Researcher: The target is a group 1 truncated hemoglobin from Shimazuella: MEDESIYDSFGGEKTIAAIVHEFHHLLVTDEKLAHYFQDVNLNHLRIGQMTLLIIYLFGGPNRYHGKNMREIHKGLYISSEAYERAVTHFKKAMKKYNTPIRLMAKVEALLRGVKPHIVMK

The starting nanobody, numbered sequentially like the target, is: QVQLVESGGGLVQPGGSLRLSCVASGFTFRDSIDNWFRQAPGKEREFVAGVISGIGSTYYADSVKGRFTVSRDDAKNTVYLQMNSLKPEDTGVYYCKRLELKRFRELWGQGTQVTVSS

Modelled complex:
Amino acid sequence: MEDESIYDSFGGEKTIAAIVHEFHHLLVTDEKLAHYFQDVNLNHLRIGQMTLLIIYLFGGPNRYHGKNMREIHKGLYISSEAYERAVTHFKKAMKKYNTPIRLMAKVEALLRGVKPHIVMK
Amino acid sequence: QVQLVESGGGLVQPGGSLRLSCVASGFTFRDSIDNWFRQAPGKEREFVAGVISGIGSTYYADSVKGRFTVSRDDAKNTVYLQMNSLKPEDTGVYYCKRLELKRFRELWGQGTQVTVSS
């Protein structure tokens, strides 16, 4: 059950990138989260950086060269509630791409490990 | 089976320092999320500090920020928690947890007691 990375379980980066693109769409259209993404000129860069970060966190190649998790989220004051709302959107994105339930559970466990690095409080 | 083992706890006076170590007992992947938690008697376990390798991410709970430092020594397969300016409210059992990214495996330590008391 734990002898394969999340990245390998998705078969590499193509499906992950599609999920992240949908995730970003759900985030920017959510009334309670959209204010974090007001500069739409950064959307393409954001999606690209988020994809690289998620690929690494899923156990894939580390091509991420951006700021650390705390620096990325500095000044945003992301609450636990906002984070859990974002997790729900990530689950919706994975479900859109027919992600198996076992793999979704692994991603949720990963996101719980990441949560303290993002939530201010 | 790989185990995490915490050490370095003990009794210390307020204002003192301790350094906790979390050592993996066998092979573990370096690409990992390593978090420290603590639990005081009668309270829920809470996050203290953590690091995500490979992307340079460290984070601290507000209650310990500026006083505690998390670091890694990959050659020794060890994660450290340096605790300075200790307060009685830092008392509790401290646990380390590792989530390996390359094989997706969660590892926990058994905990080490830290007591801050005059």

Modeller: All structures and binding effects here are computed predictions, not measurements.

Researcher: Would you expect S53L with L99Y to bind less well than the starting design?

Modeller: Yes, far weaker binding is expected. Originally, the backbone of S53 in CDR2 hydrogen-bonds to target Y56, and L99 in CDR3 rests against target L110. The variant has no reliable pose. Both side chains grow, so crowding is plausible, but neither swap can be singled out.

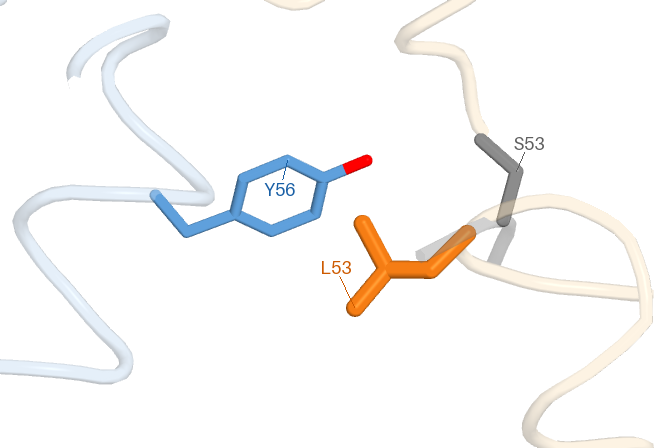
S53L laid onto the earlier pose near target Y56, with the old side chain gray, the new one orange and the target blue. The close-ups each come from a single predicted structure, whose polar contacts are dashed; the description keeps to bonds found in a majority of the models.

Researcher: Is G56D an upgrade or a downgrade for binding?

Modeller: A predicted upgrade, and it becomes the incumbent. This CDR2 glycine's backbone hydrogen-bonds to target N68, whereas aspartate holds no steady contact. Its negative charge might suit nearby target R70, but the contacts don't explain the gain.

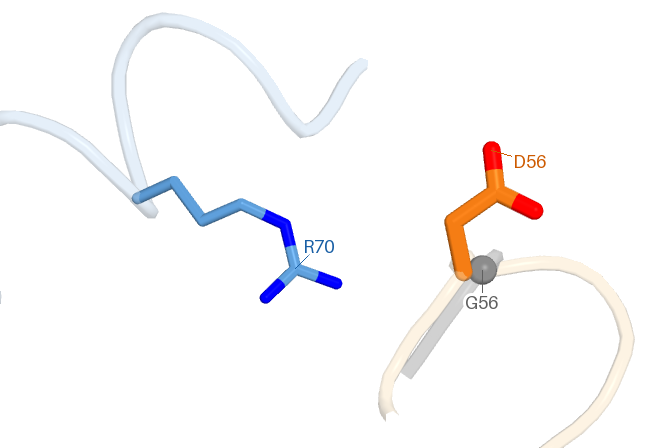
G56D with target R70.

Researcher: After I33V, does the binder attach better?

Modeller: No, about as before in the prediction, so the incumbent stays. I33 in CDR1 lies against target G113, while the shorter valine only grazes G113, V114 and H117. That snug fit seems dispensable.

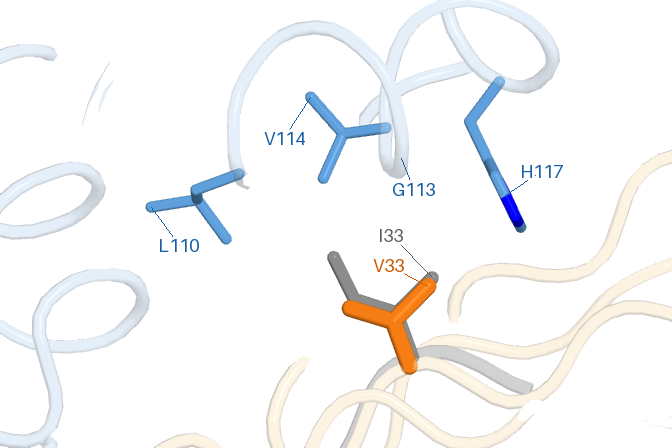
I33V with target L110, G113, V114 and H117.

Researcher: Is V51S better, worse or the same as the incumbent?

Modeller: Predicted to be about the same, and it isn't kept. Valine and serine at this CDR2 position both just brush target H117, so polarity may matter little. Binder Y59 also loses its hydrogen bond to target V119's backbone, at no apparent cost.

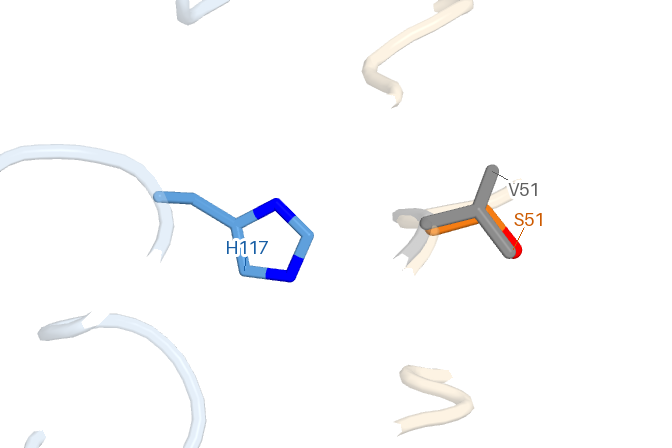
V51S with target H117.

Researcher: Is N35D likely to reinforce the interaction?

Modeller: No, it is predicted to leave it as is, and we keep asparagine. N35 in CDR1 hydrogen-bonds to target H117 and the backbone of G113. Aspartate, lacking the amide's hydrogen donor, retains only the H117 bond, and binder I33 slips off G113. Holding H117 may be enough.

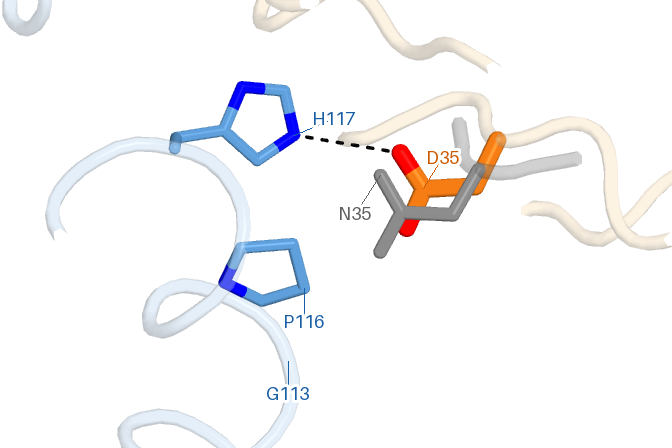
N35D with target G113, P116 and H117.

Researcher: Would you anticipate weaker binding from R103Y?

Modeller: Yes, much weaker binding is anticipated, so it is dropped. R103 in CDR3 lies against target D3 and forms a salt bridge with it. Uncharged tyrosine settles on target E2 instead, and binder K102 loses its hold on target G59 and G60. The positive charge may help position this loop.

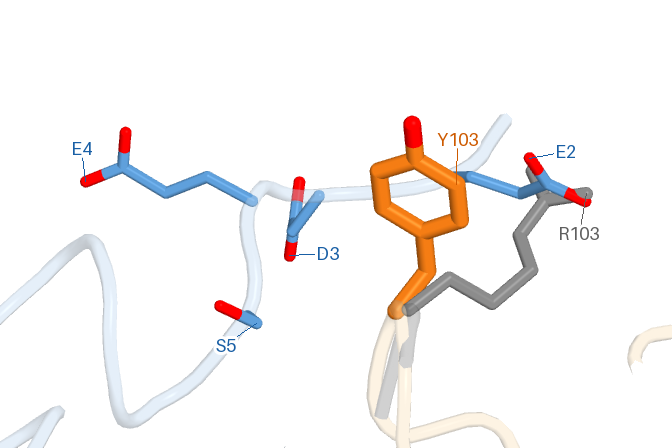
R103Y with target E2, D3, E4 and S5.

Researcher: Upgrade or downgrade for N35L?

Modeller: A large predicted downgrade, leaving the incumbent in place. Leucine can make neither of asparagine's hydrogen bonds, to target G113 and H117, and no dependable pose emerges. Since aspartate is tolerated, this CDR1 position probably needs a polar partner for H117.

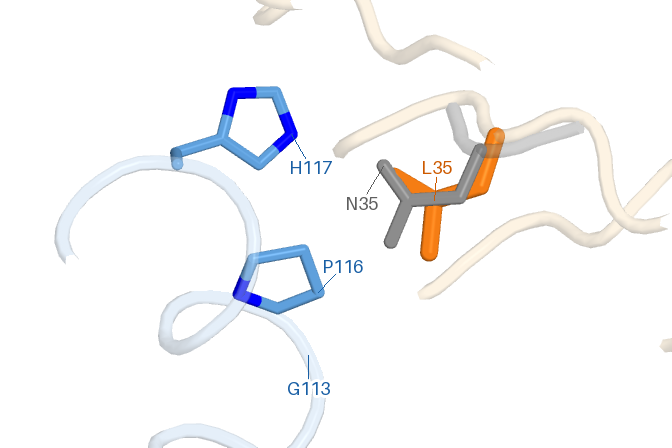
N35L laid onto the earlier pose near target G113, P116 and H117.

Researcher: Does the binder attach better with L101I?

Modeller: No, it is modelled to attach far less well, so leucine stays. L101 in CDR3 nestles against target Y56 and L57, whereas the isoleucine design has no convincing pose. Isoleucine is equally hydrophobic but branches closer to the backbone, which suggests that shape matters here.

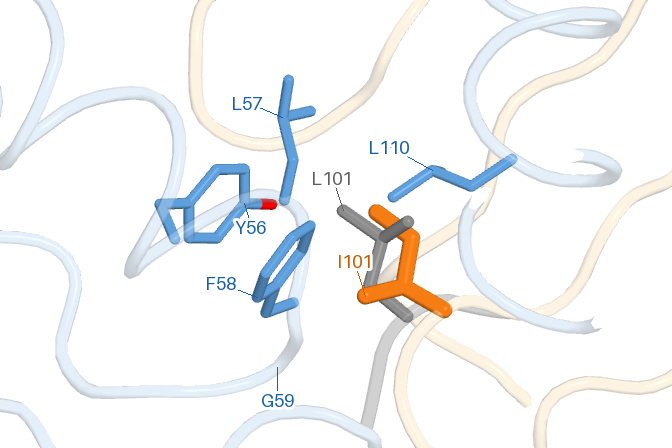
L101I with target Y56, L57, F58, G59 and L110.

Researcher: Better, worse or the same with K102Y?

Modeller: Far worse in the prediction, and it is set aside. K102 in CDR3 lies along target G59 and hydrogen-bonds to the backbones of G59 and G60. With tyrosine, the pose is uncertain. A flexible lysine probably suits this exposed loop backbone better than a bulky ring does.

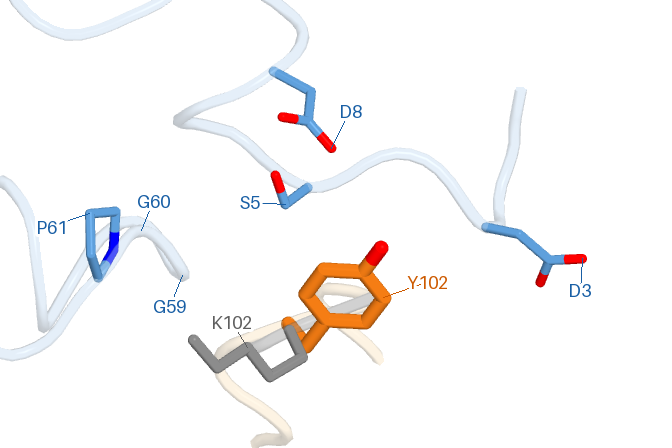
K102Y with target D3, S5, D8, G59, G60 and P61.

Researcher: Are R30N and S32V together likely to reinforce the interaction?

Modeller: No, they are predicted to undermine it badly, so neither is kept. Neither original CDR1 residue steadily touches the target. Afterwards, N30 skims target Y56 and V32 still has no partner. Binder G54 gains a backbone hydrogen bond to target Y56, while I33 leaves target G113. These small shifts don't explain so large a loss.

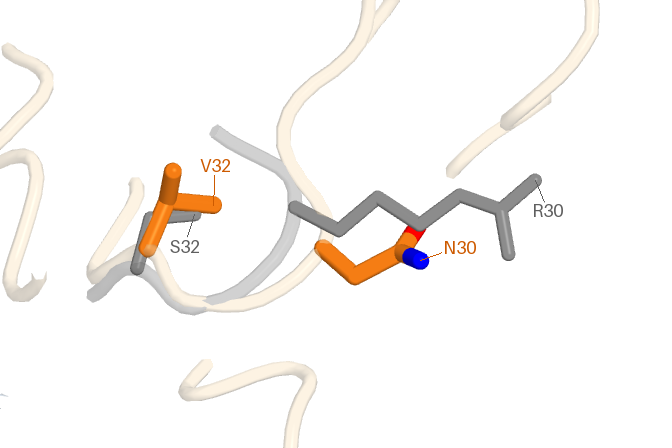
R30N and S32V, with no target residue close enough to draw.

Researcher: Would you expect S57F with R103V to bind less well?

Modeller: Yes, far less well is the expectation, and the incumbent stands. S57 in CDR2 lightly touches target R70 and H117, and R103 has its salt bridge to target D3. The variant has no trustworthy pose. Losing arginine again fits the R103Y result, but the large phenylalanine could also contribute.

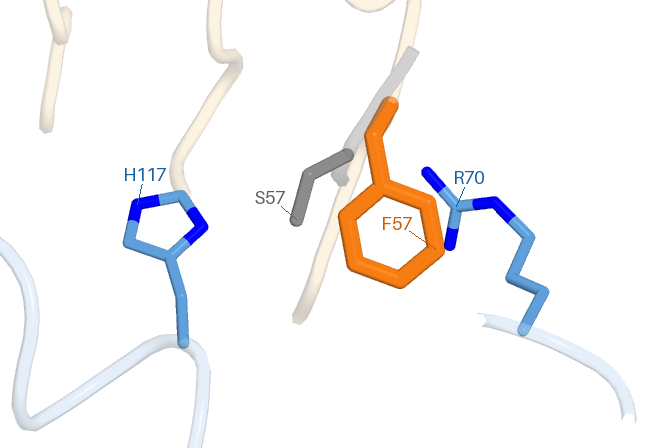
S57F laid onto the earlier pose near target R70 and H117.

Researcher: Is Y59Q an upgrade or a downgrade?

Modeller: A large predicted upgrade, so it joins G56D in the incumbent. Y59 in CDR2 presses on target P116 and H117 and hydrogen-bonds to V119's backbone. Glutamine keeps only the packing on H117. A slimmer polar side chain may fit more comfortably, though the contacts alone don't account for the gain.

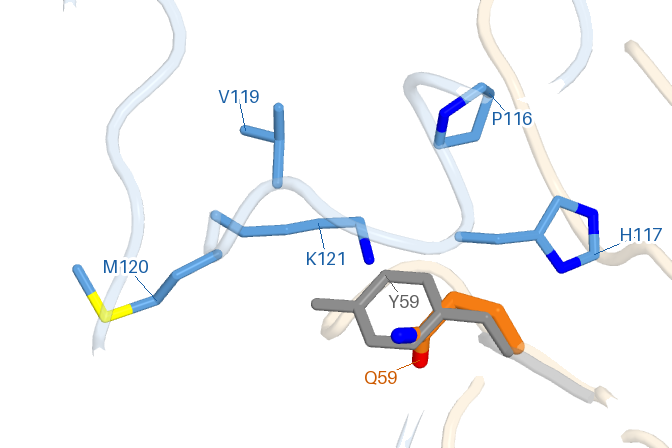
Y59Q with target P116, H117, V119, M120 and K121.

Researcher: After I55L with L99I, does the binder attach better?

Modeller: Yes, it is predicted to attach better, and both swaps enter the incumbent. I55 in CDR2 sits against target L53, Y56 and M69, and leucine adds target L57. In CDR3, I99 meets target L110 just as leucine does. Binder S57 loses a hydrogen bond to target H117. Fuller hydrophobic packing may help, but neither swap is tested alone.

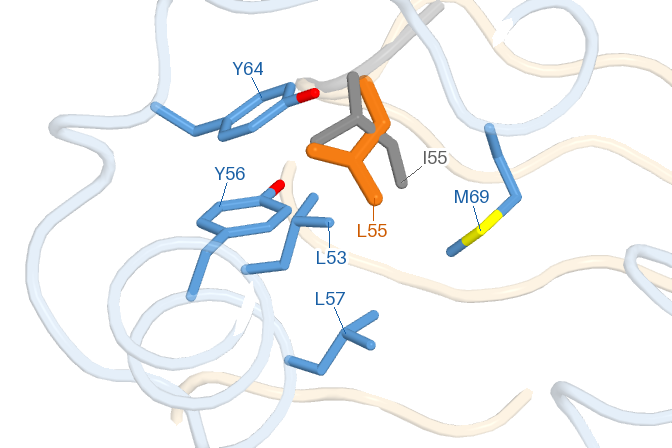
I55L with target L53, Y56, L57, Y64 and M69.

Researcher: Is F104D better, worse or the same?

Modeller: Worse, as predicted binding goes, so phenylalanine stays. F104 in CDR3 covers target I6, K106 and L110. Aspartate still touches I6 and K106 and gains a salt bridge with K106, but loses L110. The charge pair apparently cannot replace a ring on this largely hydrophobic patch.

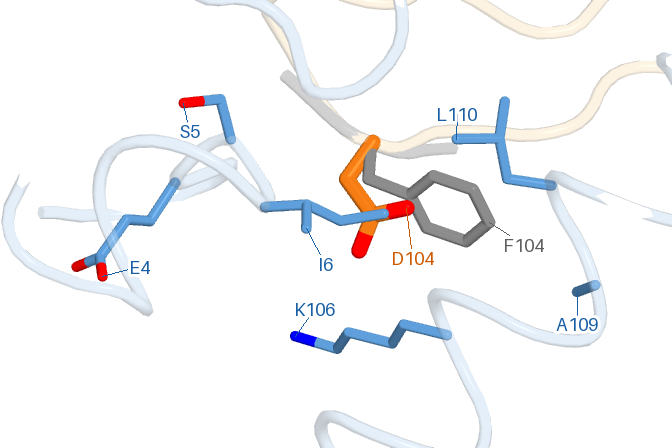
F104D with target E4, S5, I6, K106, A109 and L110.

Researcher: Is N35D likely to reinforce the interaction in the present incumbent?

Modeller: No, the prediction is again little change, and it isn't adopted. Aspartate keeps the bond to target H117 and loses the one to G113. Binder I33 leaves target G113, L55 trades target L57 for Y64, I99 trades target L110 for G113, and F104 gains target A109. These shifts seem to balance out.

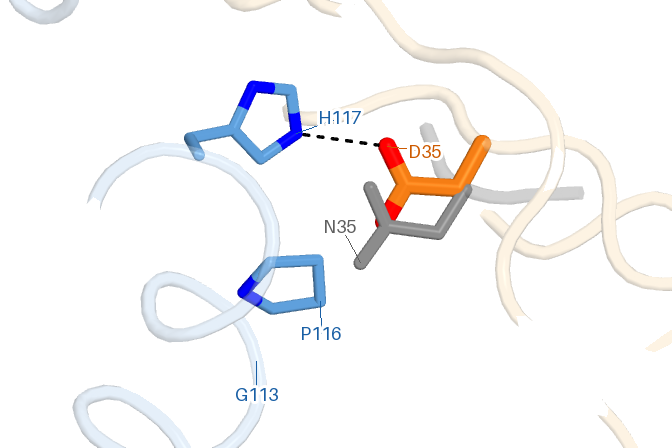
N35D with target G113, P116 and H117.

Researcher: Would you anticipate weaker binding from I52T with S57N?

Modeller: Yes, far weaker binding is anticipated, and both are discarded. In CDR2, I52 leans on target H117, whereas threonine only grazes target L57 and H117. S57 rests on target M69, whereas asparagine hydrogen-bonds to target H117 and R70's backbone. Binder I33 also loses target G113, and L55 loses target L57. The new bonds may not repay the lost packing, though the swaps can't be separated.

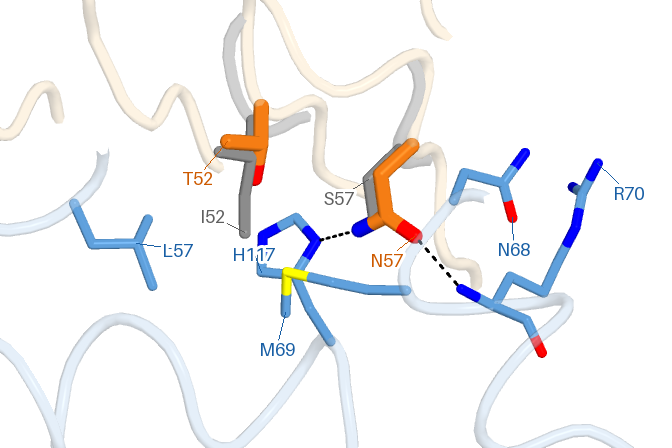
I52T and S57N with target L57, N68, M69, R70 and H117.

Researcher: Upgrade or downgrade for G50F?

Modeller: A large predicted downgrade, so glycine stays. G50 in CDR2 only just reaches target H117, and with phenylalanine no credible pose appears. There is probably no room for a ring.

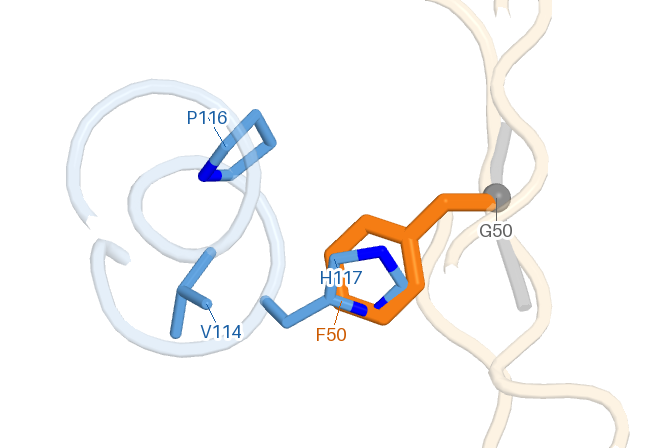
G50F laid onto the earlier pose near target V114, P116 and H117.

Researcher: Which design is best overall?

Modeller: The one carrying I55L, G56D, Y59Q and L99I, which has a confidently modelled interface and is predicted to bind far better than the start: QVQLVESGGGLVQPGGSLRLSCVASGFTFRDSIDNWFRQAPGKEREFVAGVISGLDSTQYADSVKGRFTVSRDDAKNTVYLQMNSLKPEDTGVYYCKRIELKRFRELWGQGTQVTVSS

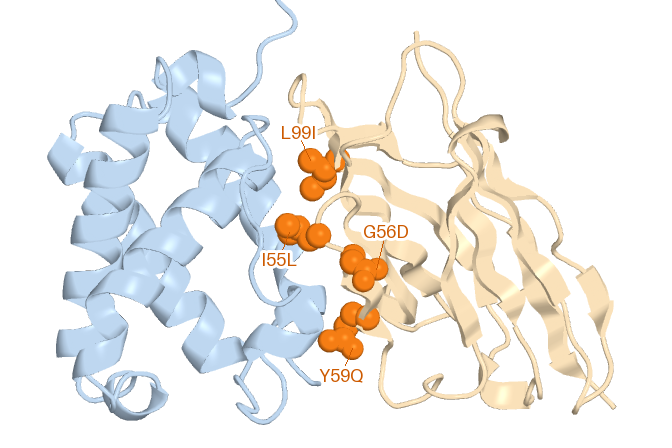
The final complex, with the target pale blue, the binder pale orange and the side chains that differ from the start as orange spheres.

Researcher: What does this target want from a binder?

Modeller: The predictions favor well-shaped hydrophobic side chains against its helices. Binder L55 and L101 share target Y56 and L57, while I99 and F104 meet target L110. Around target H117, they favor asparagine or aspartate at binder position 35 and glutamine over tyrosine at 59, with I52 supplying packing. Toward the target's loops, they favor binder K102 for the G59 and G60 backbone, R103 beside D3, and aspartate at 56, whose backbone bonds to N68 in the final model.

They argue against a ring at binder position 50 or 102, leucine at 35, isoleucine at 101, losing arginine at 103, and trading F104 for aspartate. Extra hydrogen bonds or salt bridges do not by themselves improve predicted binding, especially when packing is lost.